# Nanobody design against a Rhodopirellula response regulator

The target was a two-component system response regulator from Rhodopirellula.

Target sequence: MPVVLIVDDEPDIRESVQRWLSSAGMSTGFACDGMDCLAQAAKLCPDLIVMDVLMPRMNGITAIRELRNNDKFATTPILVLSASLADENEAYIAGANQVLAKPYQGRQLIQVVQQLLLDETRLSDGKAIST

Starting nanobody, numbered sequentially along its chain: EVQLVESGGGVVQPGRSLRLSCAASGFLFEYFPMHWVRQAPGKGLEWIGYIGSLGSSDYNPSLKSLVTISRDDSTNTLYLQMNSLRAEDTAIYYCAKPGGGGYPPGNVEYLTYWGKGTLVTVSS

Here is the predicted structure of the unmutated complex.
């Protein structure tokens, strides 16, 4: 069962994302801002992180940079939820795997999370390398 | 199964323009960033640029004035427009999708899915 860390400063959003991901067979943990994200990620060792951008103390973009500076989370998939196109490049530069625009549907979130988890676990004995 | 198929390569004269296409299937193309990379004869892989799912893009500084990446999510197609082509632009051009790793754009080691490439030869 994949473990997903949900990082958002709004409790209603964390609960909604939890309900959608739990319905798809995932376990969830919470963090309320970027600082809390770093502490909870170290504790939970999540398989994927869902990250909001605008949060107090430490925003999501800064949190991504800090996570990527830690070898433990160098390859952990990070999905950014953003209301702003302006954040997209900055999120990818910081190390996000994907950005999903707000507003989004629960089905979209589930499908994107499932694809990211599949991409991380993809192994090819003999390496299927395209030319 | 993620599949990427490039097309539009061929022999082209210096100074001309060329648009390459990449047909994508097997994943939700509209939700993922996509990349172009090239490899000149006898050279290593050179990252060209990417376009995000929301349409923002960034490029290798050495190629920025030469290239434009665009996407059409209704046809699951990625494009590379190249202008004012030079002999040194002769290369195999690949489209690529990143995998689960979270490294900055431009590091080709983290591009998990690749097409077979399309050859562009710039020759008089």
């Amino acid at each position: 069962m994949p473990v997903v860390l949900i990082v958002d400063d709004e409790p209603d959003i964390r609960e909604s994302v939890q309900r959608w991901l739990s319905s798809a067979g995932m376990s969830t943990g919470f963090a309320c801002d970027g600082m809390d994200c770093l502490a909870q990620a170290a504790k939970l060792c999540p398989d994927l992180i869902v990250m909001d951008v605008l949060m107090p103390r430490m925003n999501g973009i800064t949190a991504i940079r800090e996570l990527r500076n830690n070898d433990k989370f160098a390859t952990t998939p990070i999905l950014v939820l953003s209301a702003s196109l302006a954040d997209e490049n900055e999120a990818y530069i910081a190390g996000a795997n994907q950005v999903l625009a707000k507003p989004y549907q629960g089905r979209q979130l589930i499908q994107v999370v499932q694809q990211l988890l599949l991409d991380e676990t993809r192994l090819s004995d003999g390496k299927a390398i395209s030319t | 199964e993620v599949q990427l198929v490039e097309s539009g390569g061929g022999v082209v004269q210096p100074g001309r323009s060329l648009r390459l296409s990449c047909a994508a299937s097997g994943f939700l193309f509209e939700y993922f960033p996509m990349h172009w990379v090239r490899q000149a004869p006898g050279k290593g892989l050179e990252w060209i640029g990417y376009i995000g799912s929301l349409g923002s893009s960034d490029y290798n500084p050495s190629l920025k004035s030469l290239v434009t990446i665009s996407r059409d999510d209704s046809t699951n197609t990625l494009y590379l427009q190249m202008n004012s082509l030079r002999a040194e632009d002769t290369a195999i051009y690949y489209c690529a999708k990143p995998g689960g790793g979270g490294y900055p754009p431009g590091n080709v080691e983290y591009l998990t899915y690749w097409g077979k490439g399309t050859l562009v030869t710039v020759s008089s």

All structures and changes in binding were computed, not measured.

## Candidate 1: P98N, P104R and P105L

Three CDR3 prolines were replaced. P98 had grazed target D119 and P104 target Y92 and I93, while P105 had rested against the latter pair.

The candidate was a better predicted binder than the start and became the current lead. N98 hydrogen-bonded to the backbone of target N97, R104 brushed target R68, and L105 kept the proline's partners. Binder Y103 settled against target Y92, G95 and A96, although some contacts elsewhere disappeared. Removing rigid prolines may have let the loop fit better, but no single edit could be credited.

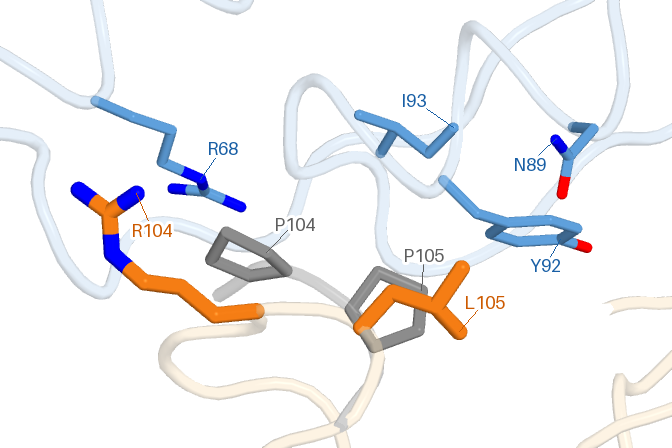
Binder edits P105L and P104R, with old side chains in gray, new ones in orange, and target R68, N89, Y92 and I93 in blue. In every panel, a dashed line is a polar contact in that particular model; the discussion ignores those that don't recur across predictions.

## Candidate 2: D58Y, L105P and E109G

In CDR2, D58 had made only glancing contact with target N89. In CDR3, L105 had packed against target Y92 and I93, and E109 had no lasting partner.

Predicted affinity fell, and the edits were dropped. Y58 reached target I93, but the restored P105 held only I93. Losing the leucine's contact with the aromatic ring of target Y92 was one plausible cause.

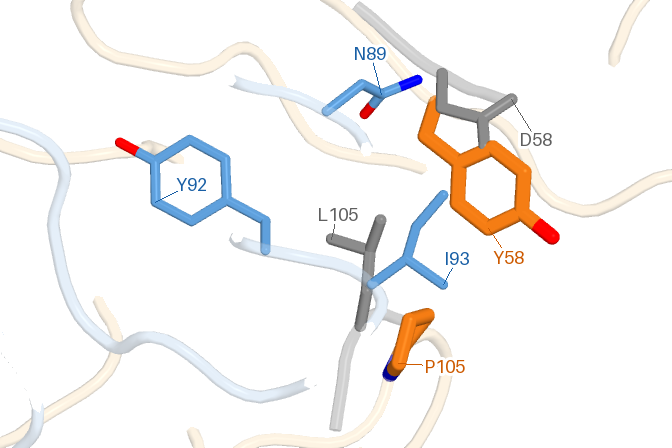
Binder edits L105P and D58Y beside target N89, Y92 and I93.

## Candidate 3: R104Y

In the current lead, CDR3 residue R104 lay just within reach of target R68.

Tyrosine was predicted to be tolerated, with about the same result, so arginine stayed. Y104 lay against target R68 and hydrogen-bonded to its backbone, while binder Y103 lost its packing with target G95. The gain and loss may have offset each other.

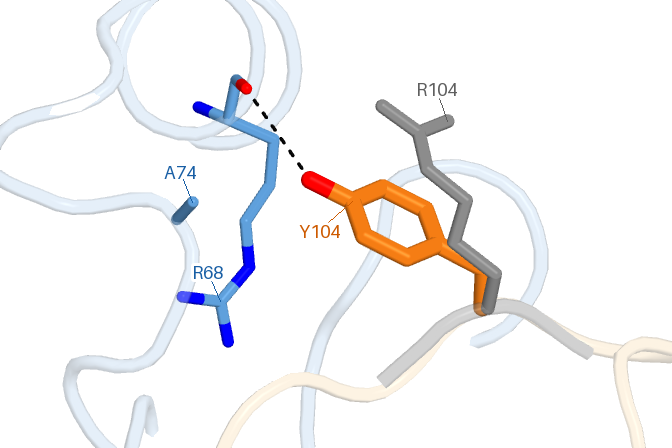
Binder edit R104Y with target R68 and A74.

## Candidate 4: Y31L

In CDR1, Y31 had packed against target L100, Q108 and V112, with a hydrogen bond to Q108 and another from its backbone to target Q98.

The modelled interaction got stronger, making this the current lead. L31 kept the backbone bond and the packing against target Q108 and V112 but gave up the rest, and binder S53 lost a hydrogen bond to target E88. These losses did not explain the gain, though a smaller nonpolar side chain may have suited this helix surface.

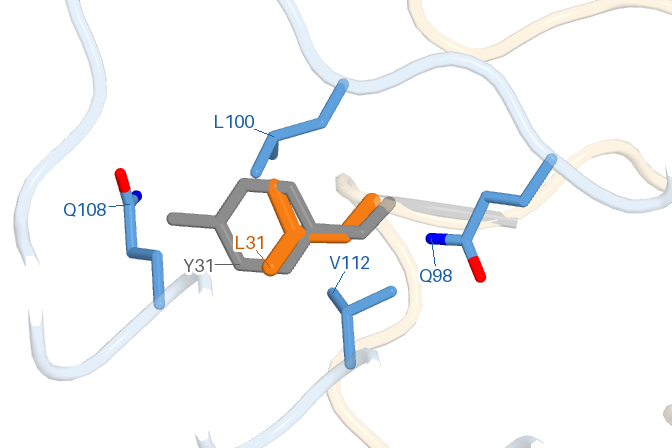
Binder edit Y31L among target Q98, L100, Q108 and V112.

## Candidate 5: D58Q, G100L and R104D

CDR2 residue D58 had skimmed target N89 and I93. In CDR3, the G100 backbone had hydrogen-bonded to target N97, and R104 had lightly touched target R68 and N69.

This was a far poorer predicted binder and was set aside. Q58 packed against target N89 and L100 against target E120 and L123, while D104 had no stable contact. Binder positions 99 and 100 both lost their backbone bonds to target N97, suggesting that leucine displaced the glycine-rich stretch, although the other edits may have contributed.

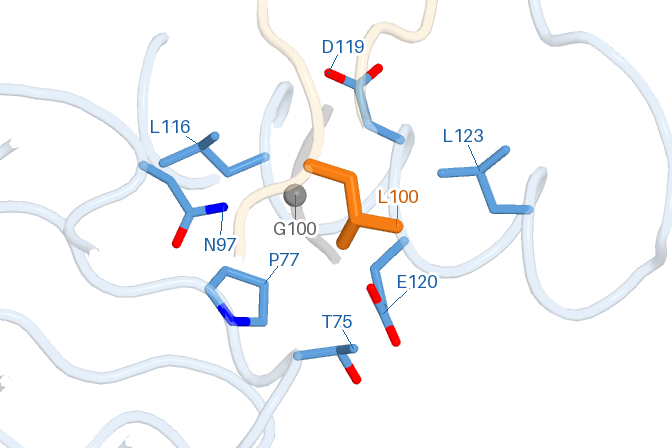
Binder edit G100L near target N97, E120 and L123.

## Candidate 6: S56N

CDR2 residue S56 had hydrogen-bonded to target E88 through both side chain and backbone, and to the backbone of target L85. It had also packed against target E88 and N89.

The edit was predicted to be damaging and was not kept. N56 preserved those hydrogen bonds but lost the packing with N89, and binder G55 lost its backbone bond to E88. The larger amide probably disturbed the turn around this glutamate.

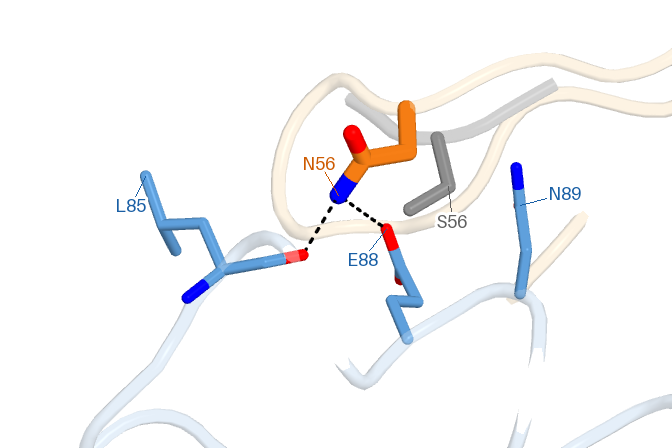
Binder edit S56N beside target L85, E88 and N89.

## Candidate 7: G52I, L54W and K97R

In CDR2, G52 had grazed target E88 and Y92, while L54 had packed against target L85, E88 and A101 and bonded to E88 through its backbone. CDR3 residue K97 had formed a salt bridge with target D119.

Predicted affinity fell sharply, and the current lead stood. The nanobody could not be placed reliably on the target, so no new contacts could be read. Crowding in CDR2 was a possible cause.

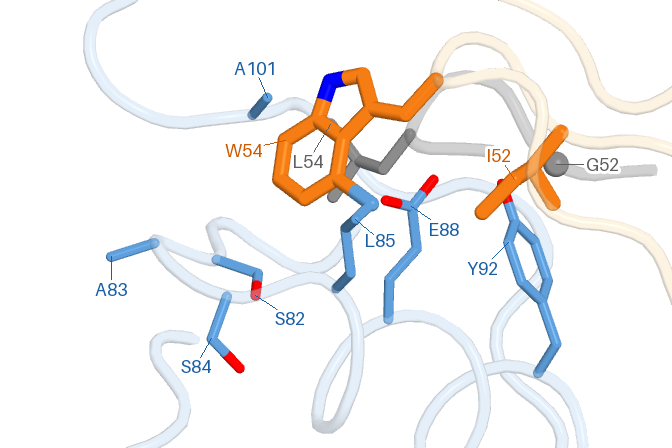
Binder edits L54W and G52I with target L85, E88, Y92 and A101.

## Candidate 8: G99H and G102V

Two CDR3 glycines received side chains. The G99 backbone had hydrogen-bonded to target N97, and G102 had brushed target A74 and T75.

The modelled interaction became much weaker, and both edits were discarded. H99 met target D119 and L123 but lost the N97 bond, while V102 packed against A74 and T75. Binder L31 also lost its packing with target Q108, and L105 with target Y92. The added bulk seemed to have shifted the wider interface.

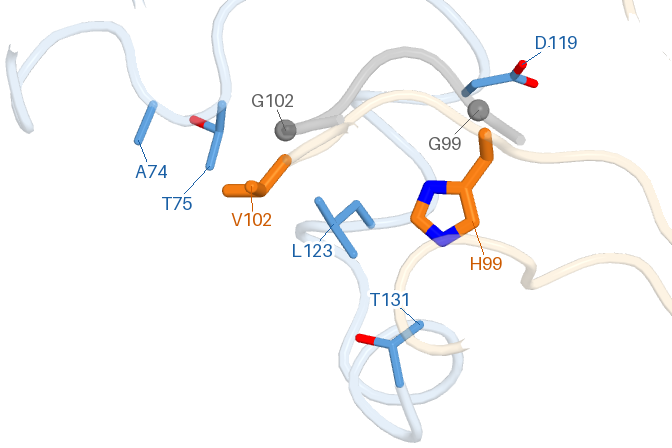
Binder edits G99H and G102V near target A74, T75, D119 and L123.

## Candidate 9: S53F and L54I

Both CDR2 residues had made backbone hydrogen bonds to target E88. S53 had also bonded to the backbone of target V99, and L54 had rested against target L85, E88 and A101.

The pair was predicted to be severely damaging and was rejected. I54 kept the leucine's contacts and added target S84. F53 packed against target L100 and A101 but had no hydroxyl to bond with V99, making it the likelier cause.

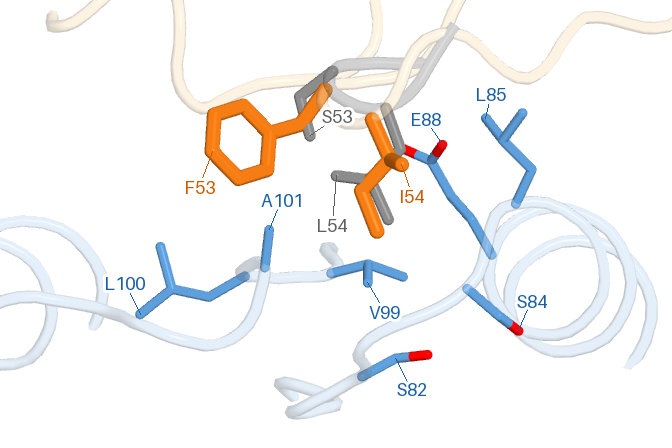
Binder edits L54I and S53F with target S84, E88, V99, L100 and A101.

## Candidate 10: G52H

CDR2 residue G52, which had only marginal contact with target E88 and Y92, was changed alone.

The result was a much poorer predicted binder, so glycine remained. As in the candidate containing G52I, no dependable bound arrangement emerged. This position probably lacked room for a large side chain or needed a backbone shape that favors glycine.

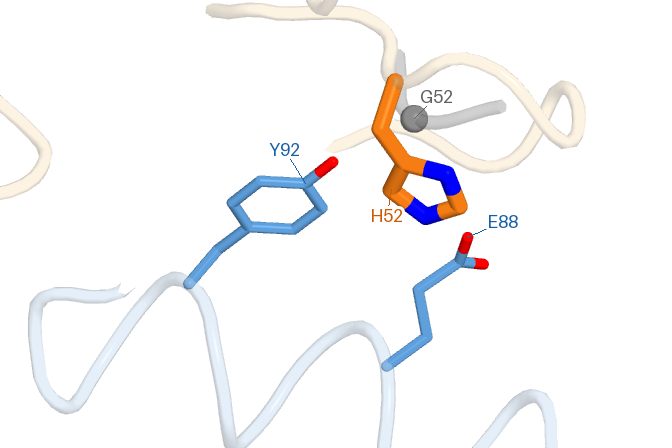
Binder edit G52H beside target E88 and Y92.

## Candidate 11: P33A and Y103F

P33 in CDR1 had leaned on target Y92, and Y103 in CDR3 had covered target Y92, G95, A96 and N97.

Predicted affinity rose, and both edits entered the current lead. A33 still met Y92 and added a backbone hydrogen bond to target Q98, while F103 kept Y92 and G95. Binder N98 also bonded to target Q98, though binder L31 ceased to. New packing joined binder F32 to target V112 and binder L54 to target V99. Alanine's backbone NH, which proline lacks, may have helped, but neither edit was tested alone.

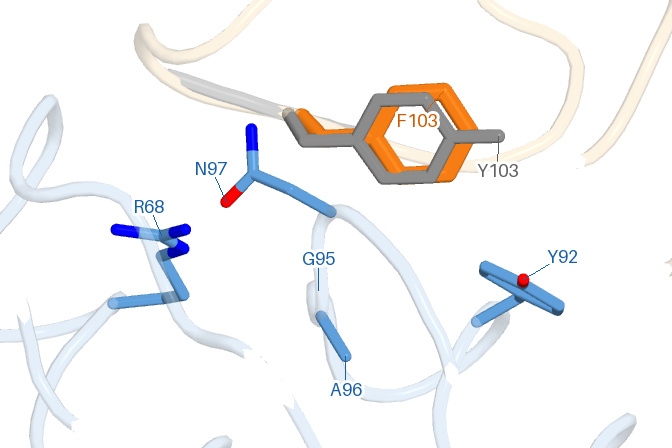
Binder edit Y103F with target Y92, G95, A96 and N97.

## Candidate 12: F27L, G100H and F103W

CDR1 residue F27 had grazed target Q115. In CDR3, G100 had lightly touched its surroundings, including target T75, N97, D119 and L123, and F103 had packed against target Y92 and G95.

The modelled interaction weakened greatly, and none of the edits was kept. L27 had no persistent contact, and H100 pressed against target D119, E120 and L123. W103 added target A96 and a hydrogen bond to the backbone of target Y92. The extra contacts did not explain the fall, but histidine may have crowded an enclosed position, as leucine possibly had.

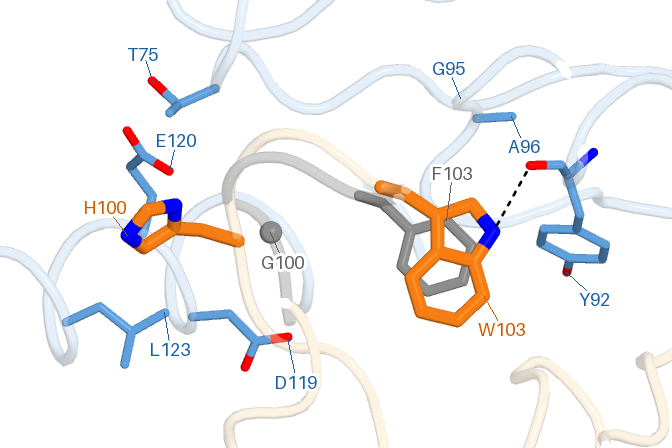
Binder edits G100H and F103W near target Y92, A96, D119, E120 and L123.

## Candidate 13: S56L

In the current lead, CDR2 residue S56 sat against target L85, E88 and N89, bonding to E88 through side chain and backbone.

Leucine made a far poorer predicted binder and was dropped. It packed against L85 and N89 but lost both hydrogen bonds, and binder G55 lost its bond to E88 too. A nonpolar side chain cannot replace a hydroxyl's bond to a carboxylate, which likely explained why leucine cost more than asparagine.

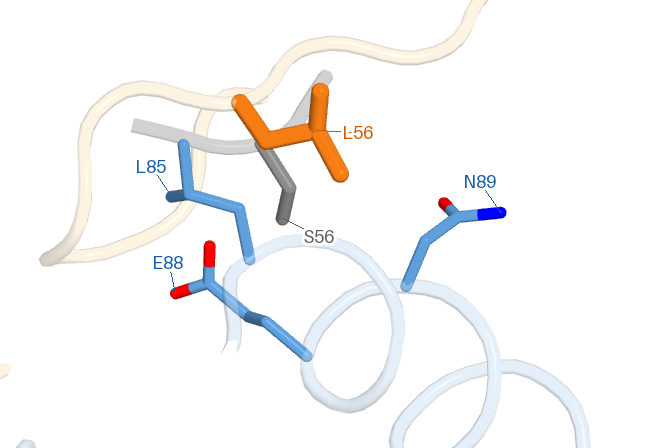
Binder edit S56L with target L85, E88 and N89.

## Candidate 14: F32Y and G99K

CDR1 residue F32 had nestled against target Q98, V112 and Q115. In CDR3, the G99 backbone had bonded to target N97.

Predicted affinity dropped steeply, leaving the current lead unchanged. Y32 retained only Q98, while K99 kept the backbone bond and reached target L123. Despite some gains elsewhere, binder A33 lost its bond to target Q98 and binder L54 its packing with target V99. Either the added hydroxyl or the bulk at position 99 could have unsettled the fit.

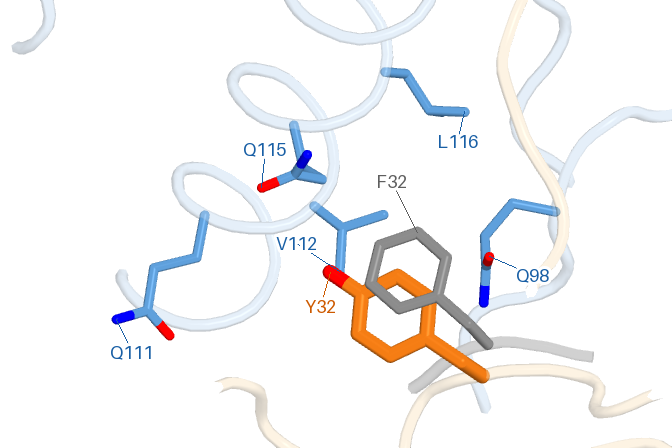
Binder edit F32Y among target Q98, V112 and Q115.

## Candidate 15: L54G and N98R

L54 in CDR2 had packed against target A83, S84, E88, V99 and A101. N98 in CDR3 had hydrogen-bonded to target Q98 and the backbone of target N97.

Together the edits were predicted to be highly damaging, and neither was carried forward. G54 kept only its backbone bond to E88, and R98 exchanged the asparagine's bonds for one to the backbone of target A96. Both lost packing and lost polar contacts plausibly mattered.

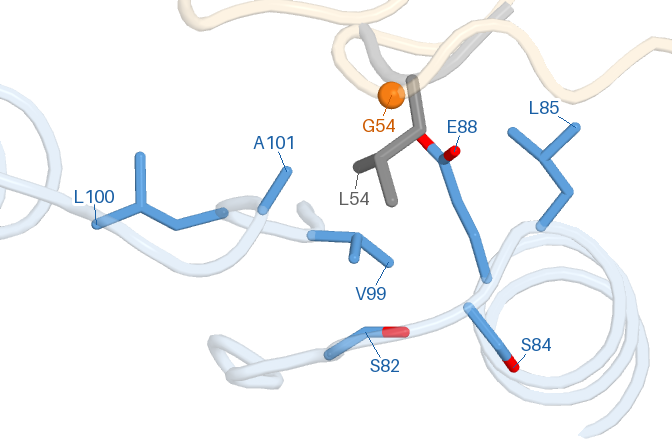
Binder edit L54G near target S84, E88, V99 and A101.

## Candidate 16: L54V and G55T

Both CDR2 residues had bonded to target E88 through their backbones, and L54 had lain across target A83, S84, E88, V99 and A101.

Predicted affinity was essentially unchanged, and the current lead was retained. Both backbone bonds survived, and V54 packed against target L85, E88 and A101. A smaller hydrophobic side chain apparently sufficed, at least alongside T55.

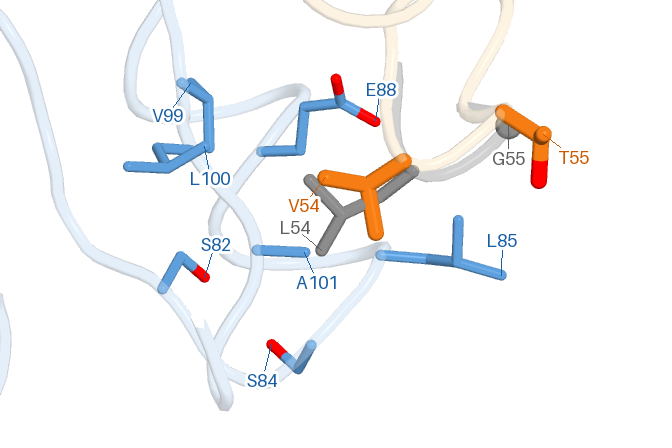
Binder edits L54V and G55T with target L85, E88, V99 and A101.

## The design with Y31L, P33A, P98N, Y103F, P104R and P105L

Candidate 11, which carried the edits of candidates 1 and 4, was the best overall. It was a far better predicted binder than the starting nanobody, with a confidently modelled interface.

Final sequence: EVQLVESGGGVVQPGRSLRLSCAASGFLFELFAMHWVRQAPGKGLEWIGYIGSLGSSDYNPSLKSLVTISRDDSTNTLYLQMNSLRAEDTAIYYCAKNGGGGFRLGNVEYLTYWGKGTLVTVSS

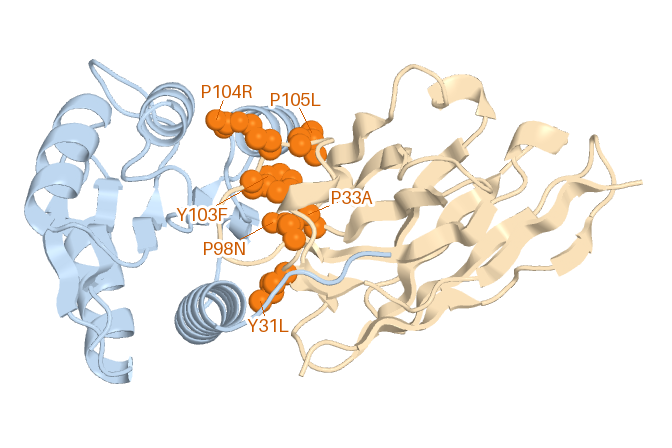
The whole final complex, with the target in pale blue, the binder in pale orange and side chains that differ from the start as orange spheres.

## What this target wants from a binder

The predictions favored a compact CDR2 whose backbone at positions 53 to 56 bonded to target E88. That meant glycine at 52, small polar serines at 53 and 56, and an aliphatic side chain such as leucine or valine at 54.

Around target Y92, they favored nonpolar and aromatic packing from binder A33, Y50, F103 and L105, while binder L31 and F32 covered target V112. Binder N98 and the backbones of A33, G99 and G101 supplied hydrogen bonds to target N97 or Q98. Binder K97 and Y113 met target D119 with a positive charge and a hydroxyl, though neither was tested alone. Binder position 104 accepted arginine or tyrosine.

The predictions argued most directly against bulk at binder position 52 and larger side chains at 56. Every candidate that replaced binder G99, G100 or G102 also fared much worse, as did those containing F32Y, S53F, or L54G with N98R, although all these came in combinations. Added packing generally did not make up for disturbing the small residues that let the binder's backbone approach the target.